Mutating a minibinder against an AsnC-like helix-turn-helix protein from Micromonospora

Target sequence: MYSPTLPRRTPRRTSTGRDAGTPARPRPDDLLTGASDGIEALVCVRLAASTDGDQFARHLRGDHRVIAAWWVAADIDLMVRLSCANLPELNAAVAALRLSGGAAETITHLLLRPLEILERDTTEPECDPL

Starting binder sequence: SEWNKFIVSIPGMTAKELIEELSPYITYEMKKLDDGIYELIDKENGLTVIVEEPSPDRPYLEMLVRKN

The predicted pose of the binder on its target:
């Protein structure tokens, strides 16, 4: 018995960069069902005093990298979920929250690979009938 | 331009492990700037990334990202 052979290729760059010449970012050969094509983050946002919520919401609706947002009951104003193809795009989306949207402060939390932490099902397996 | 701060609070993850996780999403050459401090440069996109190991005053991995 052996594990699936889906190699999680680790594209390791040499520290000297001497092997560089083709800075390609090939996706691992994941099955379609398990692979995310992109990088996601949750951004804690505090709005500038001059930015109202309607203005910020219009920015969010106009940015397709924004896939969800919530007002939060905390010392910050919102949590914004971003989905991007790569880190340069994610960085640009975060910067746009400040430069175009009116966020005064942002702190970004990367969402790396999903963690399997839930039981498969909250329903008990069916037992044999009485 | 300005640095965007990213926080990564994954217990036991090292800066090198974080960089490895990021590698599908950025093209880069890496330098070690100091003990526990690494620089990734994406020349094609003009992006600079600094990854720093936790310290007593900052007990989490920190990543700073700038478009040049």
């Amino acid at each position: 018995m052996y594990s699936p052979t889906l190699p999680r290729r680790t594209p390791r760059r040499t520290s000297t960069g001497r092997d560089a010449g083709t800075p390609a970012r090939p996706r691992p050969d994941d099955l379609l069902t398990g692979a995310s094509d992109g990088i996601e983050a949750l951004v804690c946002v505090r709005l500038a005093a001059s930015t109202d919520g309607d203005q910020f919401a219009r920015h969010l609706r106009g940015d397709h990298r924004v896939i969800a947002a919530w007002w939060v009951a905390a010392d910050i104003d919102l949590m914004v979920r971003l989905s991007c193809a790569n880190l340069p795009e994610l960085n640009a989306a975060v910067a746009a929250l400040r430069l175009s949207g009116g966020a005064a402060e942002t702190i970004t939390h990367l969402l790396l690979r999903p963690l399997e932490i839930l039981e498969r099902d909250t329903t008990e397996p069916e037992c044999d009938p009485l | 331009s300005e640095w965007n701060k990213f926080i990564v609070s994954i217990p036991g993850m090292t800066a090198k492990e974080l960089i490895e996780e990021l590698s599908p999403y950025i093209t880069y050459e890496m330098k070690k700037l100091d003990d526990g401090i690494y620089e990734l440069i994406d020349k094609e996109n003009g992006l600079t990334v600094i990854v720093e190991e936790p310290s007593p005053d900052r007990p989490y991995l920190e990543m700073l990202v700038r478009k040049n």

All structures and binding effects here come from computation, and none is measured.

Trial 1 makes E21->K/Y25->F in the binder's first helix and is predicted to be neutral. Position 21 gives up a salt bridge to target R113 and only grazes L112. F25 loses the tyrosine's hydrogen bond to the target G38 backbone, but still lies against G38, I39 and N86 and keeps the backbone bond to L87. The ring may matter more than its hydroxyl. The starting design remains the current lead.

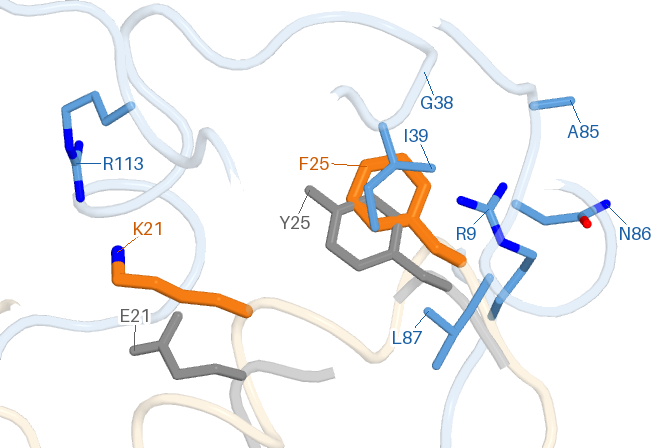
E21->K/Y25->F near target G38, I39, N86, L87 and R113, with old side chains gray, new ones orange and target residues blue. In every panel, a dashed line is a polar contact in that particular model; a bond that most other predictions lack is treated as absent in the text.

Trial 2, P24->G/L33->K, is predicted to be strongly deleterious, and no reliable complex emerges. Neither binder residue, in the first helix and second strand respectively, has a consistent target contact beforehand, so the contacts offer no explanation. A flexible glycine or a newly charged side chain might unsettle the binder's fold.

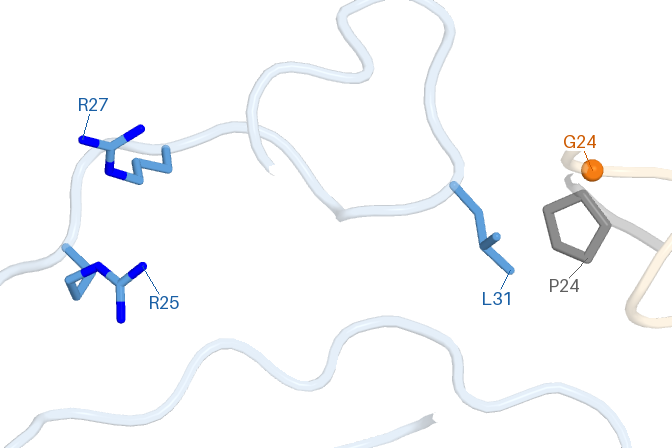
P24->G with target R25, R27 and L31.

With L22->E/Y25->L in trial 3, computed binding goes down sharply. E22 puts a charge in the helix, loosely facing hydrophobic target residues such as I39 and L110. L25 loses the tyrosine's packing and hydrogen bonds and merely brushes target L87, which binder I26 also leaves as the binder moves. Either mutation could be responsible.

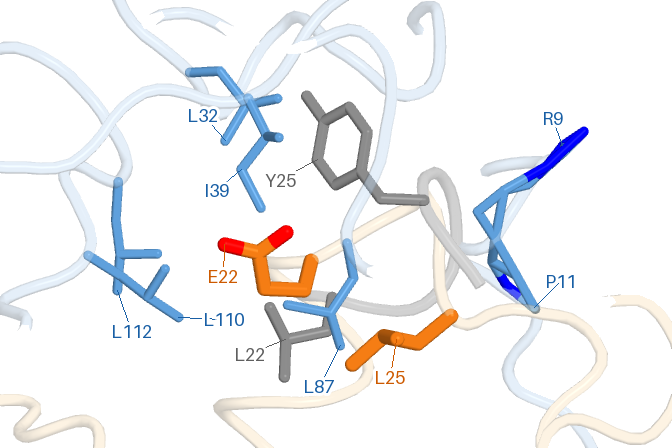
L22->E/Y25->L near target I39, L87 and L110, with the old binder overlaid on the new pose.

Trial 4 tests M63->E in the binder's fifth strand and is computed to be highly unfavorable. The methionine rests against target L110, whereas the glutamate variant cannot be placed with confidence. Burying a carboxylate beside a leucine is probably too costly.

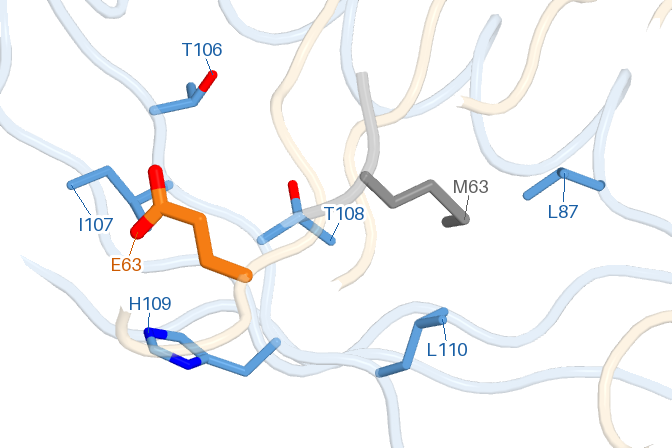
M63->E overlaid on the earlier pose, near target L87, T108 and L110.

In trial 5, L47->F in the fourth strand is predicted to diminish binding. The leucine touches target L87, P88 and N91. Phenylalanine retains P88 and N91 but loses L87, and the binder repositions, with its N4 now pressed against N91. The rigid ring seems to fit the start of this target helix less well.

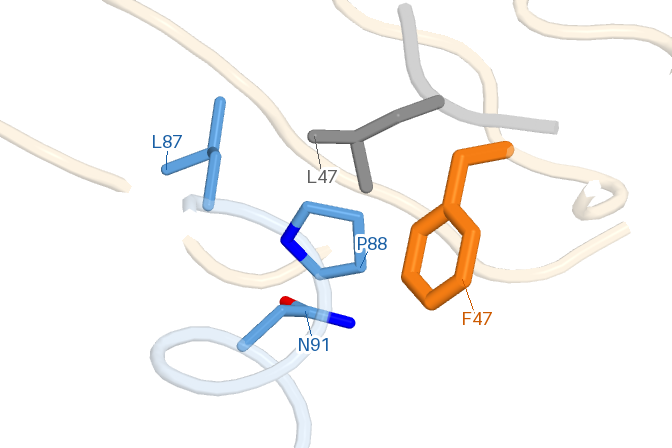
L47->F with target L87, P88 and N91.

Trial 6, N4->S in the first strand, is predicted to be beneficial. Serine keeps the hydrogen bonds to target N91 and R98, while dropping those contacts the asparagine makes with V94 and the N91 backbone. Lost contacts do not explain a gain, though a shorter polar side chain may let the strand settle more comfortably beside the target helix. This variant becomes the current lead.

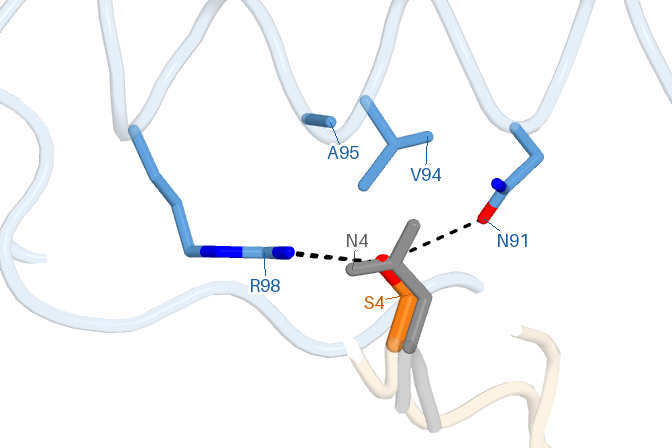
N4->S with target N91, V94, A95 and R98.

Trial 7 makes K5->V/V8->G in the same strand and is inferior by the score. Position 5 keeps its backbone pairing with target T108. Position 8 loses its contact with target L110, while binder L18 reaches L112 in an altered pose. Glycine removes hydrophobic surface and tends to loosen strands, so it is a plausible but unproven cause.

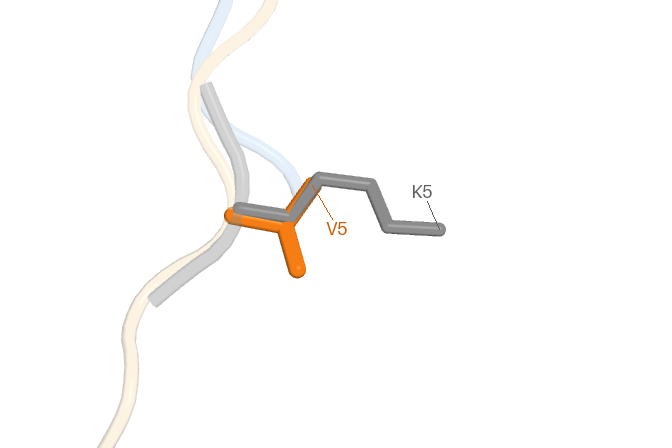
K5->V, with the old binder overlaid on the new pose and no target residue near enough to draw.

F6->L, in trial 8, is predicted to diminish binding greatly. From the binder's first strand, the phenylalanine bridges L87 and L90 on a target helix to T108 and L110 on a target strand. Leucine reaches only the strand side, and binder M63 also parts from L87. Hydrophobicity alone appears insufficient without the ring's reach.

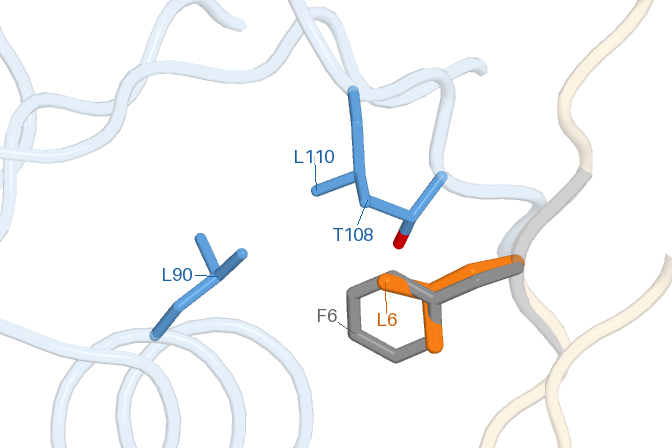
F6->L with target L90, T108 and L110, the old binder overlaid on the new pose.

Trial 9, F6->Y/V8->L, is computed to be unfavorable. Y6 retains all the phenylalanine's partners and L8 still meets target L110, although binder M63 loses L87. A hydroxyl in a greasy pocket or extra bulk at position 8 could be the cost, and this trial cannot separate them.

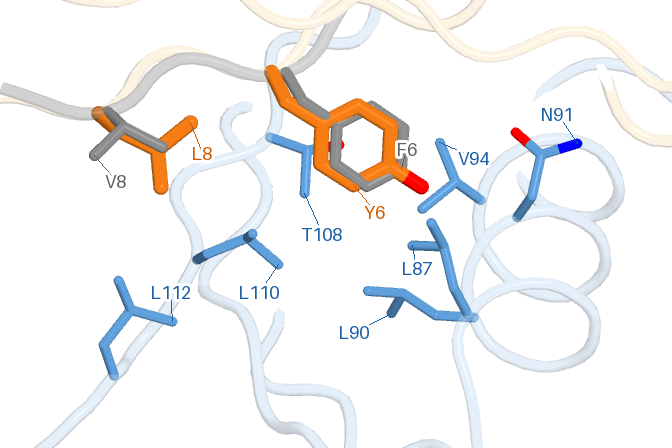
F6->Y/V8->L with target L87, L90, T108 and L110.

For I7->R in trial 10, computed binding goes down. Like isoleucine, arginine lies against target I107 and H109 and pairs its backbone with T108, so the contacts do not account for the decline. The binder does move, and a branched hydrophobic residue may support this strand pairing better than a long charged one.

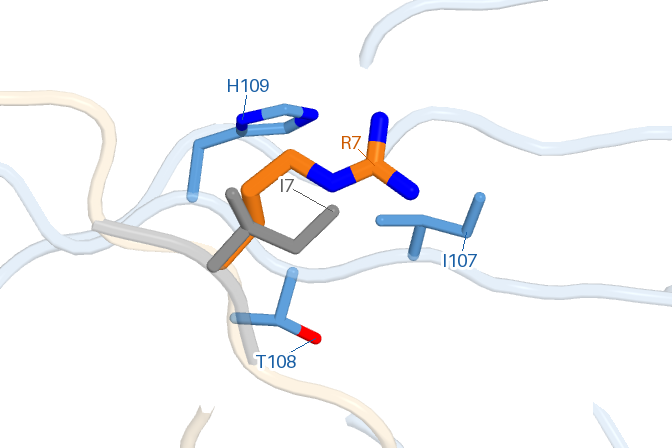
I7->R with target I107, T108 and H109, the old binder overlaid on the new pose.

Trial 11 introduces E21->W/L61->I and is predicted to boost binding. The salt bridge to target R113 gives way to an indole nestled among target L32, I39 and L112, a hydrophobic patch suited to a large ring. In the adjusted pose, binder I10 meets target R27, and binder E17 forms a salt bridge with R27 and touches L32. Binder I7, V8 and M63 let go of target H109, L110 and L87, respectively. Position 61, in the fifth strand, stays off the target, making tryptophan the likelier contributor. Both mutations join S4 in the current lead.

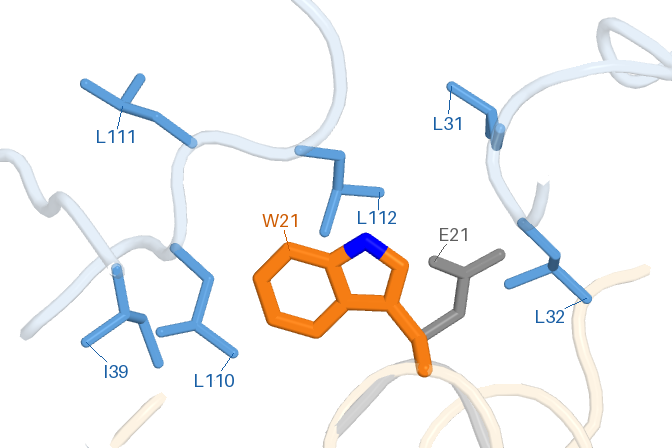
E21->W with target L32, I39 and L112, the old binder overlaid on the new pose.

Trial 12, S4->N/K5->N, is predicted to be deleterious. N4 regains its contacts with target V94 and the N91 backbone, and N5 preserves the pairing with target T108. The result agrees with the earlier preference for serine at position 4, although N5 may share the cost.

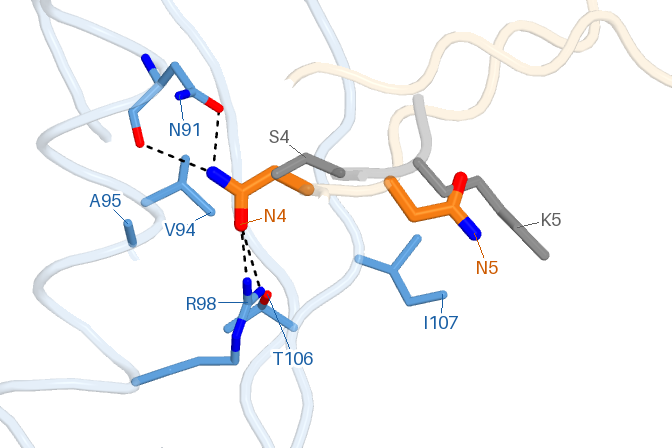
S4->N/K5->N with target N91, V94, R98 and I107.

In trial 13, the loop mutation M13->I leaves computed binding about unchanged. Both side chains rest on target L32, suggesting that either hydrophobic shape serves here. The current lead keeps methionine.

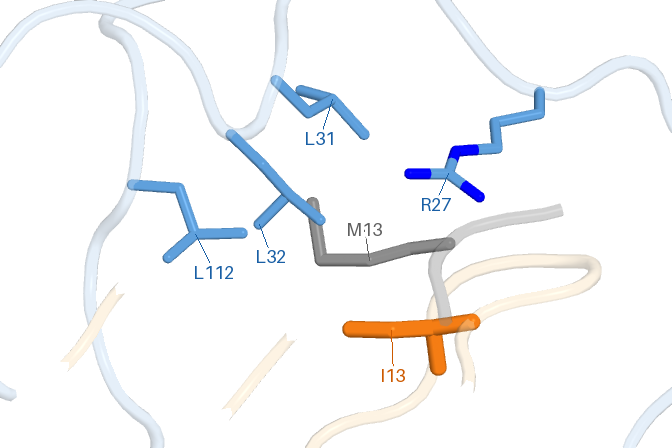
M13->I with target R27, L31, L32 and L112.

Trial 14, W21->E/D57->E, is inferior by the score. E21 finds no lasting partner in place of target L32, I39 and L112, and binder I10 and E17 come away from target R27. The older contacts of binder I7, V8 and M63 return but apparently do not compensate. Loop position 57 is clear of the target in both forms, which points toward the loss of tryptophan.

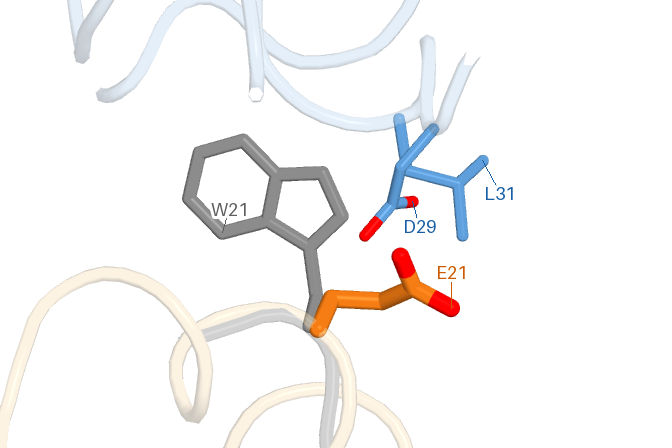
W21->E with target D29 and L31, the old binder overlaid on the new pose.

With Y25->I/D34->Y in trial 15, computed binding drops steeply. In the current lead, Y25 hydrogen-bonds to target S36 as well as G38. Isoleucine cannot make these bonds, though it touches target A35, I39 and N86 and keeps the backbone bond to L87. Binder I10 also loses target R27. Position 34, in the second strand, contacts the target neither before nor after, so the missing Y25 ring is the more direct suspect.

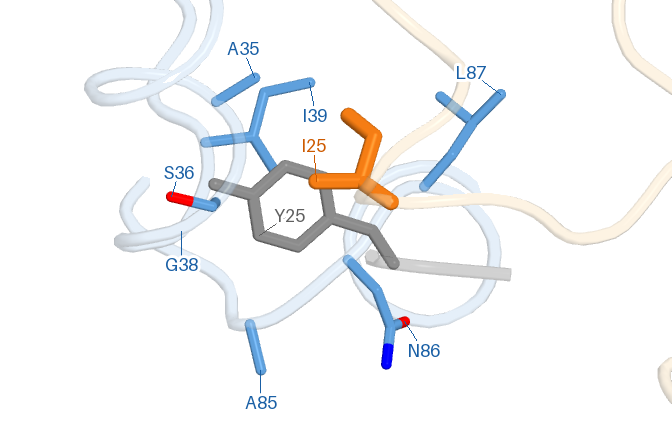
Y25->I with target A35, S36, G38, I39, N86 and L87.

Trial 16 makes Y25->E/D57->E and is predicted to be severely deleterious. E25 holds none of the tyrosine's contacts, not even the backbone bond to target L87. The binder reorients, gaining contacts along its first strand while I10 and E17 leave target R27. With position 57 again away from the interface, a carboxylate is probably a poor substitute for the ring at 25.

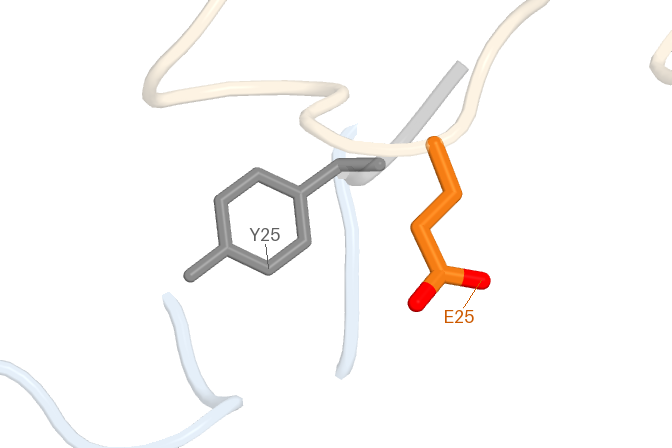
Y25->E, with the old binder overlaid on the new pose and no target residue within drawing range.

L22->I/Y25->R, in trial 17, is computed to be unfavorable. The binder's new arginine retains hydrogen bonds to the backbones of target G38 and L87 and contact with I39, but loses S36 and N86. I22 only skims target L87, where leucine also grazes I39 and L110, and the contacts with target R27 disappear. Arginine seems to imitate tyrosine only in part, though I22 may contribute too.

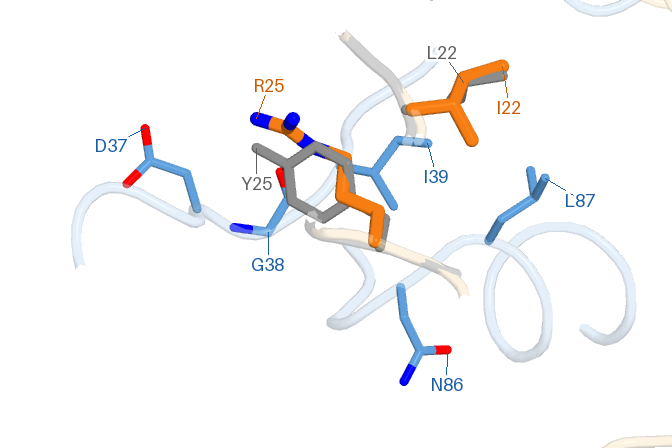
L22->I/Y25->R with target G38, I39, N86 and L87, the old binder overlaid on the new pose.

Trial 18 tests W21->E alone and is predicted to diminish binding. The salt bridge to target R113 returns, along with the older contacts of binder I7, V8 and M63. Gone are the indole's hydrophobic contacts and the links from binder I10 to target R27, E17 to L32 and Y25 to the S36 backbone. Since I61 stays in place, this isolates tryptophan as preferable to glutamate in the model.

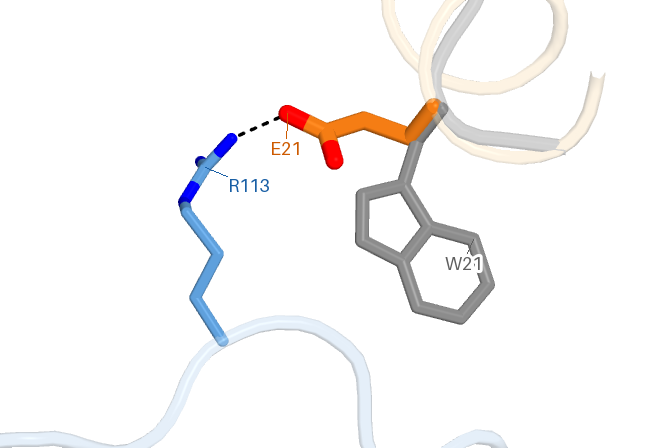
W21->E with target R113.

The best design overall comes from trial 11 and carries N4->S/E21->W/L61->I. It is far superior to the start by the score, and its interface is predicted with confidence.

Final binder sequence: SEWSKFIVSIPGMTAKELIEWLSPYITYEMKKLDDGIYELIDKENGLTVIVEEPSPDRPYIEMLVRKN

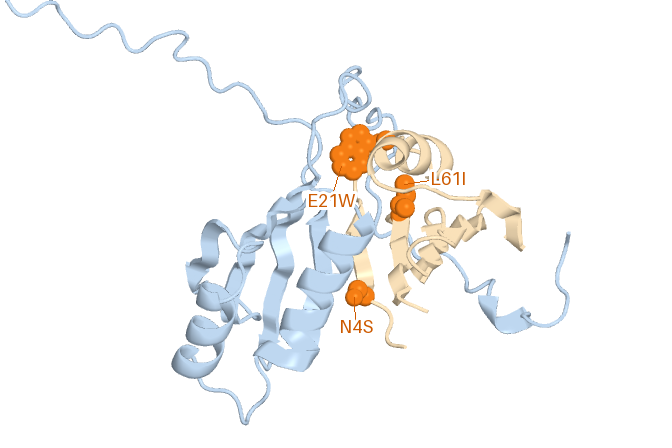
The final complex, with the target pale blue, the binder pale orange and side chains that differ from the start as orange spheres.

The predictions favor a binder that pairs its first strand with target T108, through the backbones of positions 5 and 7, and fills the neighboring hydrophobic surfaces with aromatic rings. Binder F6 spans target L87, L90, T108 and L110, and W21 covers L32, I39 and L112. Y25 lies against G38, I39 and N86, with its ring apparently more important than its hydroxyl. Around these, the model prefers a small polar serine at binder position 4 for target N91 and R98, isoleucine at 7 beside I107, and leucine at 47 against L87 and P88. Position 13 accepts methionine or isoleucine, and binder E2 and E17 supply salt bridges to target R98 and R27, though neither is tested by mutation.

The predictions argue against charge at binder positions 7 and 63, a smaller side chain at 6, a ring at 47, and trading the tryptophan at 21 for a salt bridge. With less certainty, because the evidence comes from paired mutations, they also disfavor nonaromatic residues at 25, glutamate at 22 and glycine at 8 or 24.